# A nanobody against thymidylate kinase

The target chain ends in a leucine, which lies near a pair of phenylalanines in a site bordered by lysines and glutamates. The protein is thymidylate kinase from the Patescibacteria group, and the binder is a nanobody. None of these binders has been made or assayed; structures and binding effects alike are computed predictions.

Target sequence: MKNPYRGKFIVIEGIDGAGGETQSTLLFNFFKKEKISVERLTYPDYKEPIGRLIHEFLHKKYEFSPSTQFLLYLTDFLKDKEKIKKWLKEGKIVISDRYFTSTLAYQCLRGFSPEKALKIAKLLELPRPDLIIYLKVSPEISMKRKYKEKRNLDRNEKDKKFLGQLVKLYKETLIKNSVFGKWVIIDGEKPIPIVFEEIKKNL

Starting nanobody: QVQLQESGGGLVQPGGSLRLSCAASGDLSDIISVGWYRQSPGKQRELVATIFRKGFKVHVYSVKGRFTISRENAKNAWYLQMNSLKPEDTGVYYCHAERSGGGESWGQGTQVTVSS

Computed backbone of the complex, before any changes:
């Protein structure tokens, strides 16, 4: 029997600089202010050991094979698997700023097989999102936003060619084929309040 | 302009049930969400439940498991099924619509009284 009060798992996706942190925070605060049970996750989870190692990789302190990169990101999600399942069973909304869907884009573009990634996620019963919101921005806007936000860009943020390939992979493979869940595209180049209104329209 | 009309309120004993209805008329093309708010005596109006345009439903934690919001698109109607009612659920229940661009519409309210 379907539980009509099961929670909803919402993932916000996009290339670097697409506004995911801002929009996931706005959505979280919107539900919290209205006294709706909500939790927020951010990946990579830089406050935890796996996320700290991912941070060092992104800033070129370490080099890892595509398989090692994939396993690091996957581990970062899996550490929260039971917590996410519990929250959803309790009827909470779970908002994630990035998730396995980023790994399908970034790490698979760097050489890990998307087919293998999806099979492994299925075998490990990684929770699937109910809605994936893609914040669409161009590589040019991505880079402009990131240079204004910080001085020390990571390996992905400063590589315009990689960002262009990433946009193409999101659009033509992940979104077009509804990979790992239901996707909606929202114009992330609009002003912050307009983007947030568009997110709410798609709920 | 959106006009909202509530119905279905009344007096019930604790543990009872009521179903509130909200009928909408006017230009509904810009609605983001429709929901129910309640105002208990001496308190501010608070959210109870809302349903977003594409069907995403939310309920506040104080009513979860007891109240269910639903929509009947063919009638432009929204419902709040209230089960296992408690005295603290007593109040005026308002239908509310949020529109694009920050517009809002409110019904006039329907009284729900839960008393032994």
């Amino acid at each position: 029997m379907k539980n009509p009060y099961r929670g909803k798992f919402i993932v916000i996706e996009g290339i670097d600089g697409a506004g995911g942190e801002t929009q996931s925070t706005l959505l979280f605060n919107f539900f919290k202010k209205e006294k709706i049970s909500v939790e927020r996750l951010t990946y990579p989870d830089y406050k935890e050991p796996i996320g700290r190692l991912i941070h060092e990789f992104l800033h070129k302190k370490y080099e890892f094979s595509p398989s090692t990169q994939f396993l690091l990101y996957l581990t970062d999600f899996l550490k929260d698997k039971e917590k996410i399942k519990k929250w959803l069973k309790e009827g909470k909304i779970v908002i994630s700023d990035r998730y396995f869907t980023s790994t399908l884009a970034y790490q698979c573009l760097r050489g890990f097989s998307p087919e293998k990634a999806l099979k492994i996620a299925k075998l490990l019963e990684l929770p699937r999102p109910d809605l994936i919101i893609y914040l669409k921005v161009s590589p040019e806007i991505s880079m402009k936003r990131k240079y204004k936000e910080k001085r020390n860009l990571d390996r992905n943020e400063k590589d315009k060619k990689f960002l262009g390939q990433l946009v193409k992979l999101y659009k033509e493979t992940l979104i077009k084929n509804s990979v790992f869940g239901k996707w909606v595209i929202i114009d992330g180049e609009k002003p912050i309040p307009i983007v947030f209104e568009e997110i709410k329209k798609n709920l | 302009q959106v006009q909202l009309q509530e119905s279905g309120g009344g007096l019930v004993q604790p543990g009872g049930s009521l179903r509130l209805s909200c009928a909408a008329s006017g230009d509904l093309s810009d609605i983001i969400s429709v929901g129910w708010y309640r105002q208990s005596p001496g308190k501010q109006r608070e959210l109870v439940a809302t349903i977003f345009r594409k069907g995403f439903k939310v309920h506040v934690y104080s009513v979860k498991g007891r109240f269910t919001i639903s929509r009947e698109n063919a009638k432009n109607a929204w419902y709040l099924q209230m089960n296992s009612l408690k005295p603290e659920d007593t109040g005026v229940y308002y239908c509310h619509a949020e529109r694009s661009g920050g517009g809002e519409s409110w019904g006039q309210g329907t009284q729900v009284t839960v008393s032994s």

Numbering is sequential along each chain and follows no antibody scheme. Each variant is built on, and compared with, the best design so far, called the incumbent. All mutations are in the binder.

## Lys54Asn

Under Lys54Asn, predicted affinity drops sharply. In CDR2, Lys54 touches and hydrogen-bonds to target Asn202, and shares a backbone hydrogen bond with target Leu203. With asparagine, no reliable binding geometry emerges, and the contacts do not reveal why.

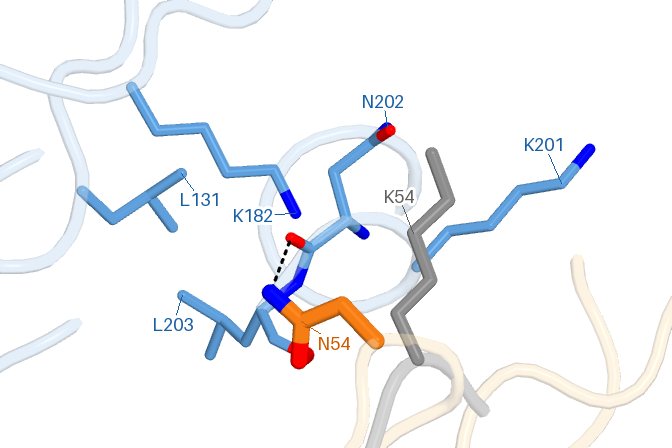
Lys54Asn near target Asn202 and Leu203, with the old side chain gray, the new one orange and target residues blue. The close-ups each come from a single predicted structure, whose polar contacts are dashed; the text follows the consensus of the predictions, so the two can differ.

## Phe56Leu

The Phe56Leu variant should bind more tightly than the incumbent. Phe56, in CDR2, rests against target Lys8, Ile10, Ile93 and Leu203. Leucine gives up both isoleucines but gains a backbone hydrogen bond with Leu203, while binder Lys54 trades its hydrogen bond to Asn202 for contact with Leu203. A smaller hydrophobic side chain may let the loop settle against the target's terminus. This becomes the incumbent.

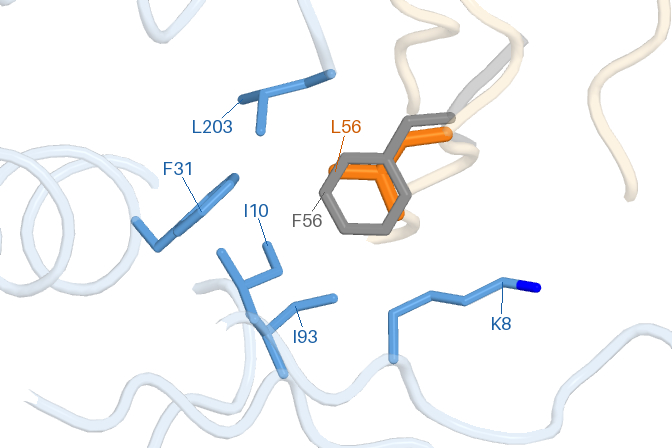
Phe56Leu among target Lys8, Ile10, Ile93 and Leu203.

## Leu56Ser

Against the incumbent, Leu56Ser is predicted to be much weaker. Its placement on the target is uncertain. Serine is probably too small and polar to replace leucine's packing against target Lys8 and Leu203.

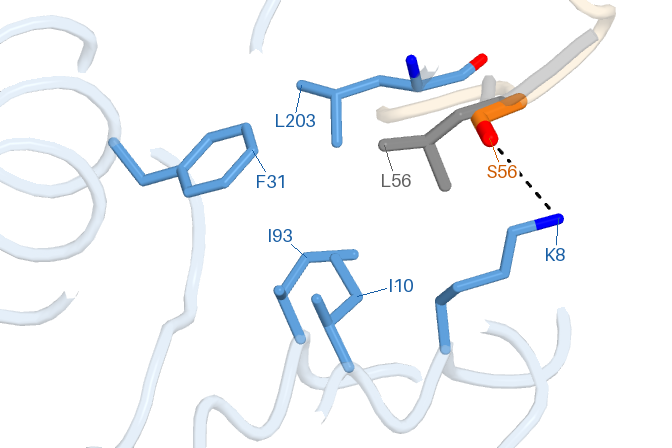
Leu56Ser near target Lys8, Ile10 and Leu203.

## Phe52Trp

The Phe52Trp change seems to hurt predicted binding. Phe52, in CDR2, nestles among target Phe30, Phe31, Lys200 and Leu203. Tryptophan keeps all but Lys200, and binder Ile32 loses target Glu197. New contacts, including a hydrogen bond from binder Tyr37 to target Glu34, suggest that the larger ring shifts the interface.

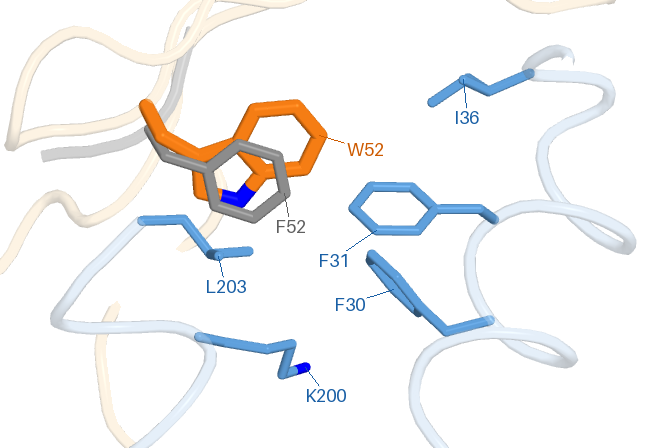
Phe52Trp beside target Phe30, Phe31, Lys200 and Leu203.

## Gly55Glu + Glu98Gly

With Gly55Glu + Glu98Gly, the modelled binder falls far short of the incumbent. Gly55, in CDR2, shares a backbone hydrogen bond with target Leu203, and Glu98, in CDR3, forms a salt bridge with target Lys200. The variant has no dependable docked structure. A constrained loop or the missing salt bridge could be responsible; their effects cannot be separated.

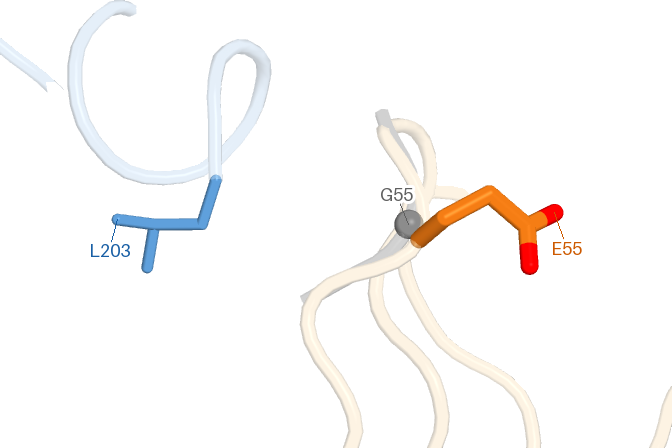
Gly55Glu beside target Leu203.

## Val58Arg

Under Val58Arg, computed affinity falls steeply. Val58, in CDR2, sits against target Phe31, Ile36 and Ile93. A long, charged side chain presumably suits this hydrophobic patch poorly, and the complex no longer takes a well-defined shape.

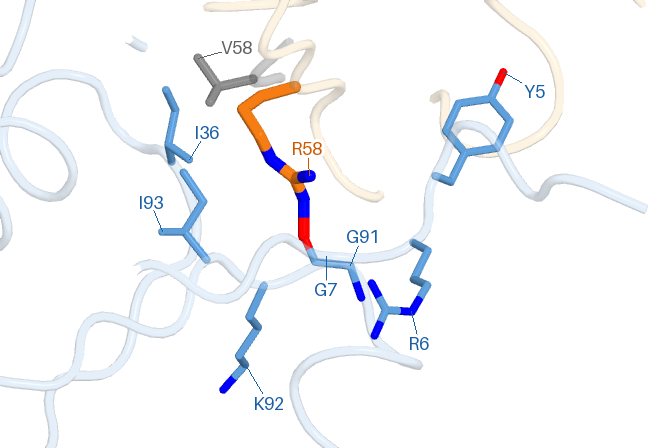
Val58Arg near target Ile36, Gly91 and Ile93.

## Gly101Tyr

The Gly101Tyr variant should bind about as well as the incumbent. This CDR3 position hydrogen-bonds to target Glu197 through its backbone, and tyrosine preserves that bond. The ring adds no contact, and binder Ile32 loses target Lys201. There is apparently room for bulk here, but glycine stays.

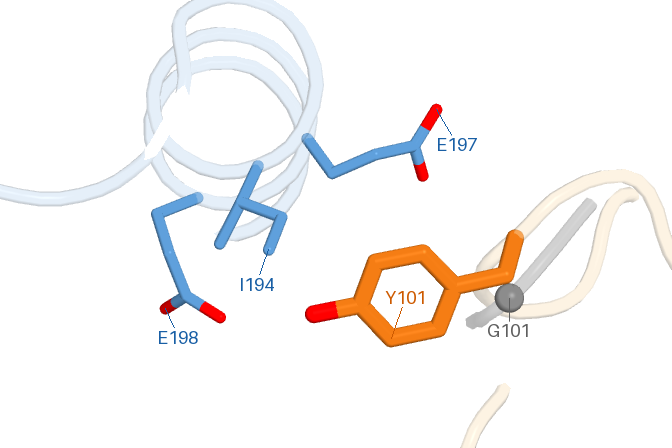
Gly101Tyr near target Ile194, Glu197 and Glu198.

## Phe52Leu

Compared with the incumbent, Phe52Leu is expected to be far weaker. No convincing binding mode remains. Leucine is hydrophobic, but it probably cannot reproduce the fit of a flat ring against target Phe30, Phe31 and Leu203.

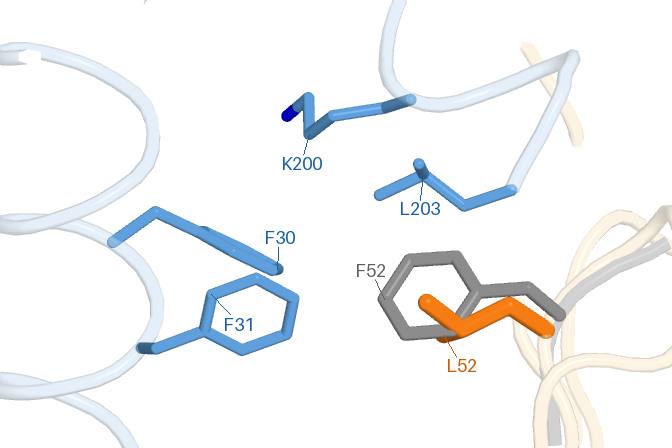
Phe52Leu beside target Phe30, Phe31 and Leu203.

## Phe52Asp

The Phe52Asp change seems to hurt badly in the prediction. The binder again lacks a settled position. Although target Lys200 is nearby, aspartate would place a charge among hydrophobic side chains. Together, the variants at 52 suggest a need for an aromatic ring of phenylalanine's size.

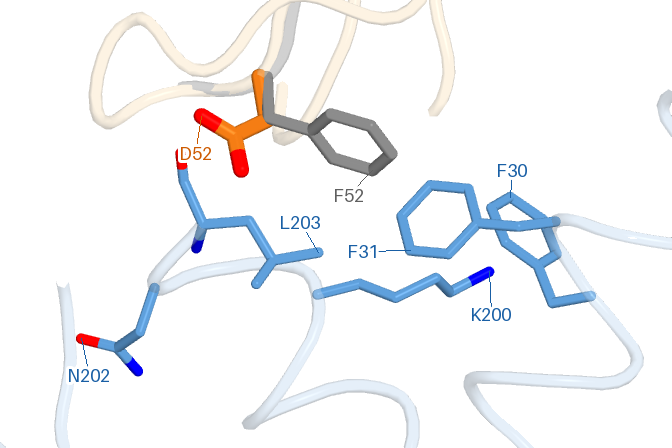
Phe52Asp laid onto the earlier design's pose, near target Phe30, Phe31 and Lys200.

## Lys54Gly

With Lys54Gly, the binder is predicted to outperform the incumbent. Lysine leans on target Asn202 and Leu203, whereas glycine only grazes these and Lys201. The lysine side chain is thus dispensable. Glycine's flexibility may ease the CDR2 turn in a way that asparagine does not. This variant takes over as incumbent.

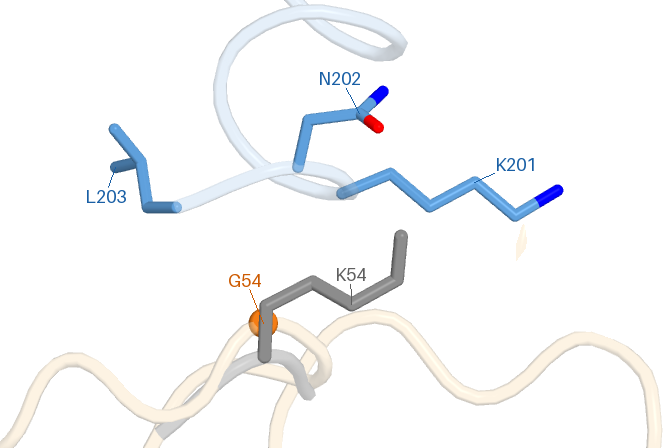
Lys54Gly beside target Lys201, Asn202 and Leu203.

## Glu98Trp + Ser100Leu

Under Glu98Trp + Ser100Leu, expected affinity declines greatly. These CDR3 mutations remove the salt bridge to target Lys200 and replace a serine that just brushes target Glu197 and Lys201. The docking becomes unreliable. Hydrophobic bulk plausibly suits this charged helix poorly, though neither mutation is isolated.

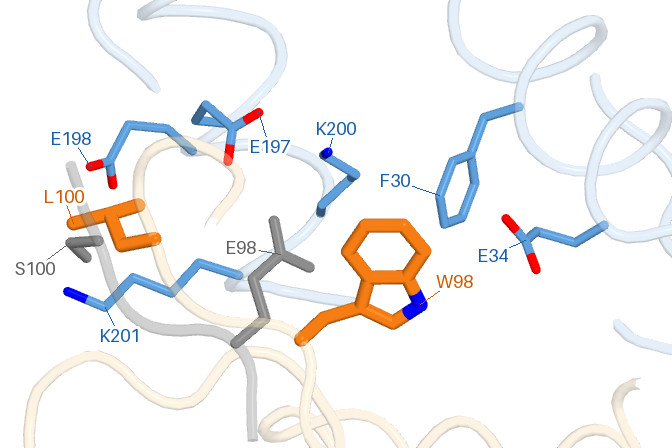
Glu98Trp + Ser100Leu near target Glu197, Lys200 and Lys201.

## Gly101Pro

The Gly101Pro variant should bind far less tightly than the incumbent. Proline has no backbone NH to donate, which likely explains the lost hydrogen bond to target Glu197. Binder Ile32, Leu47 and Phe52 also shed contacts, and binder Glu98 approaches the like-charged target Glu34. New hydrogen bonds from binder Tyr37 and Ser100 do not appear to compensate.

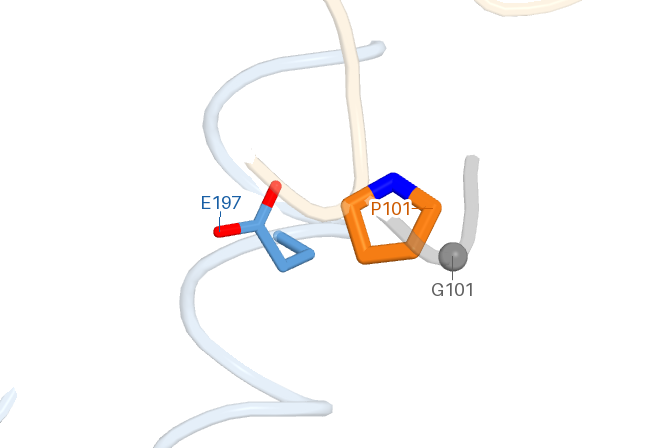
Gly101Pro beside target Glu197.

## Gly101Asp

Set against the incumbent, Gly101Asp is computed to be much weaker. Aspartate holds no lasting contact, plausibly because target Glu197 repels it. The backbone hydrogen bond disappears, binder Glu98 ends up near Glu197, and binder Ile32 and Arg53 lose contacts along that helix.

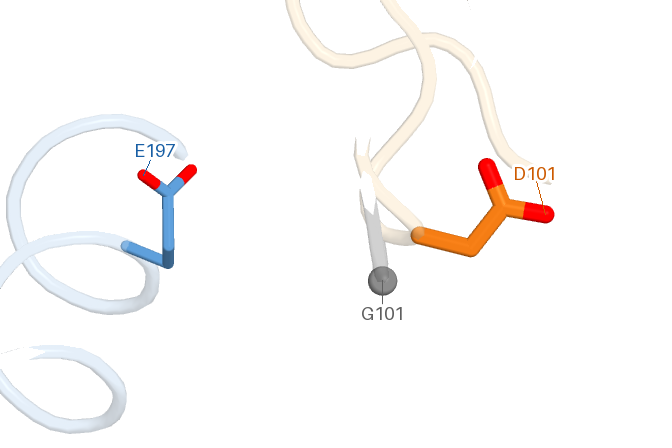
Gly101Asp beside target Glu197.

## Leu56Ile

The Leu56Ile change seems to hurt modelled binding severely. Isoleucine keeps leucine's contacts and adds target Ile10. However, backbone hydrogen bonds vanish between binder Gly55 and target Leu203, and between binder Tyr61 and target Lys35. Branching at the beta carbon, which leucine and phenylalanine both lack, may push the backbone out of alignment.

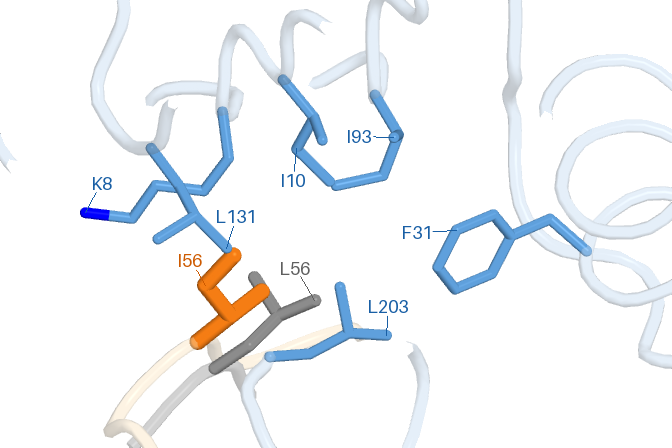
Leu56Ile among target Lys8, Ile10 and Leu203.

## Ile31Leu + Arg53Ser

With Ile31Leu + Arg53Ser, the binder is expected to surpass the incumbent. Position 31, in CDR1, skims target Lys201 both before and after. Arg53, in CDR2, presses its positive charge close to that lysine, while serine makes only glancing contact. Binder Glu46 also gains a salt bridge with target Lys35. Relief of repulsion is a plausible explanation, but neither mutation is tried alone. Both are kept.

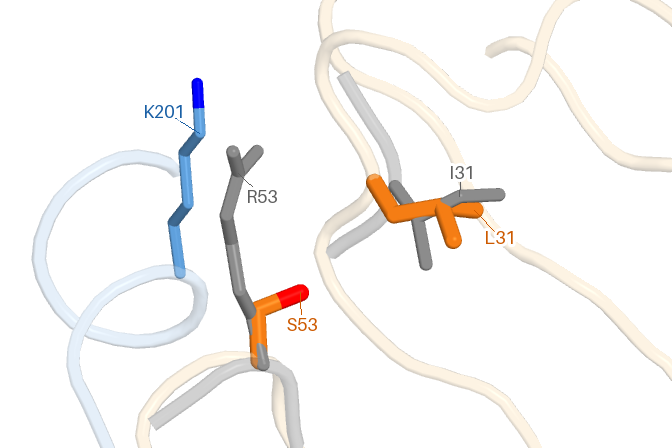
Ile31Leu + Arg53Ser beside target Lys201.

## Leu56Val + Val58Tyr

Under Leu56Val + Val58Tyr, predicted affinity plunges. No trustworthy arrangement of the complex emerges. Valine brings a shorter, beta-branched side chain to target Lys8 and Leu203, while tyrosine may crowd target Ile36 and Ile93. Either or both could account for the loss.

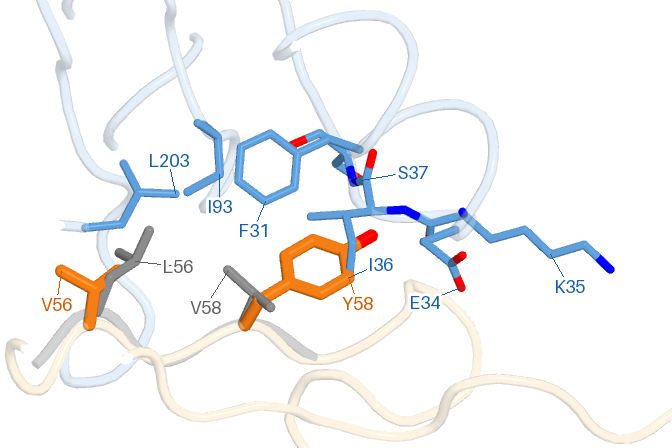
Leu56Val + Val58Tyr laid onto the earlier design's pose, near target Ile36, Ile93 and Leu203.

## The resulting design

The best design carries Ile31Leu + Arg53Ser + Lys54Gly + Phe56Leu. It is predicted to bind far better than the starting nanobody, with a confidently modelled interface.

Final sequence: QVQLQESGGGLVQPGGSLRLSCAASGDLSDLISVGWYRQSPGKQRELVATIFSGGLKVHVYSVKGRFTISRENAKNAWYLQMNSLKPEDTGVYYCHAERSGGGESWGQGTQVTVSS

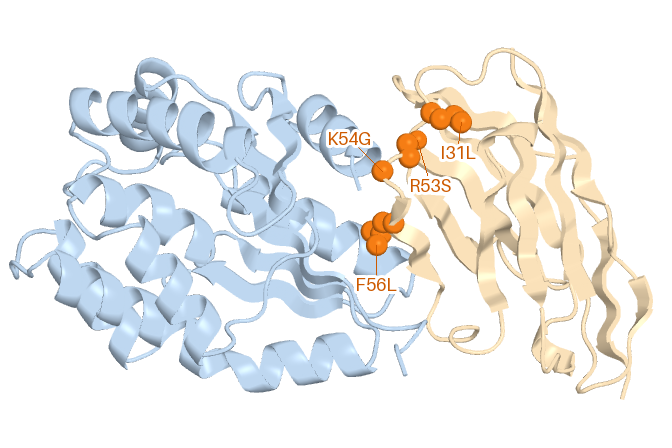
The final complex, with the target pale blue, the binder pale orange and side chains that differ from the start as orange spheres.

## What this target wants

The predictions favor a closely fitted hydrophobic core in CDR2: phenylalanine at 52 against target Phe30, Phe31 and Leu203, leucine at 56 against Lys8 and Leu203, and compact valine at 58 against Ile36 and Ile93. Glycine is preferred at 54, where the final design shares a backbone hydrogen bond with target Lys201.

Around this core, the favored design pairs opposite charges: binder Asp30 with target Lys201, Glu46 with Lys35, and Glu98 with Lys200, although none of these bridges is examined alone. It also retains backbone hydrogen bonds from binder Tyr61 to target Lys35 and from position 101 to target Glu197, where either glycine or tyrosine serves.

The predictions argue against resizing the ring at 52, polar or beta-branched residues at 56, arginine at 58, asparagine at 54, and proline or aspartate at 101. More tentatively, they favor keeping the acid at 98 and avoiding positive charge at 53, beside target Lys201.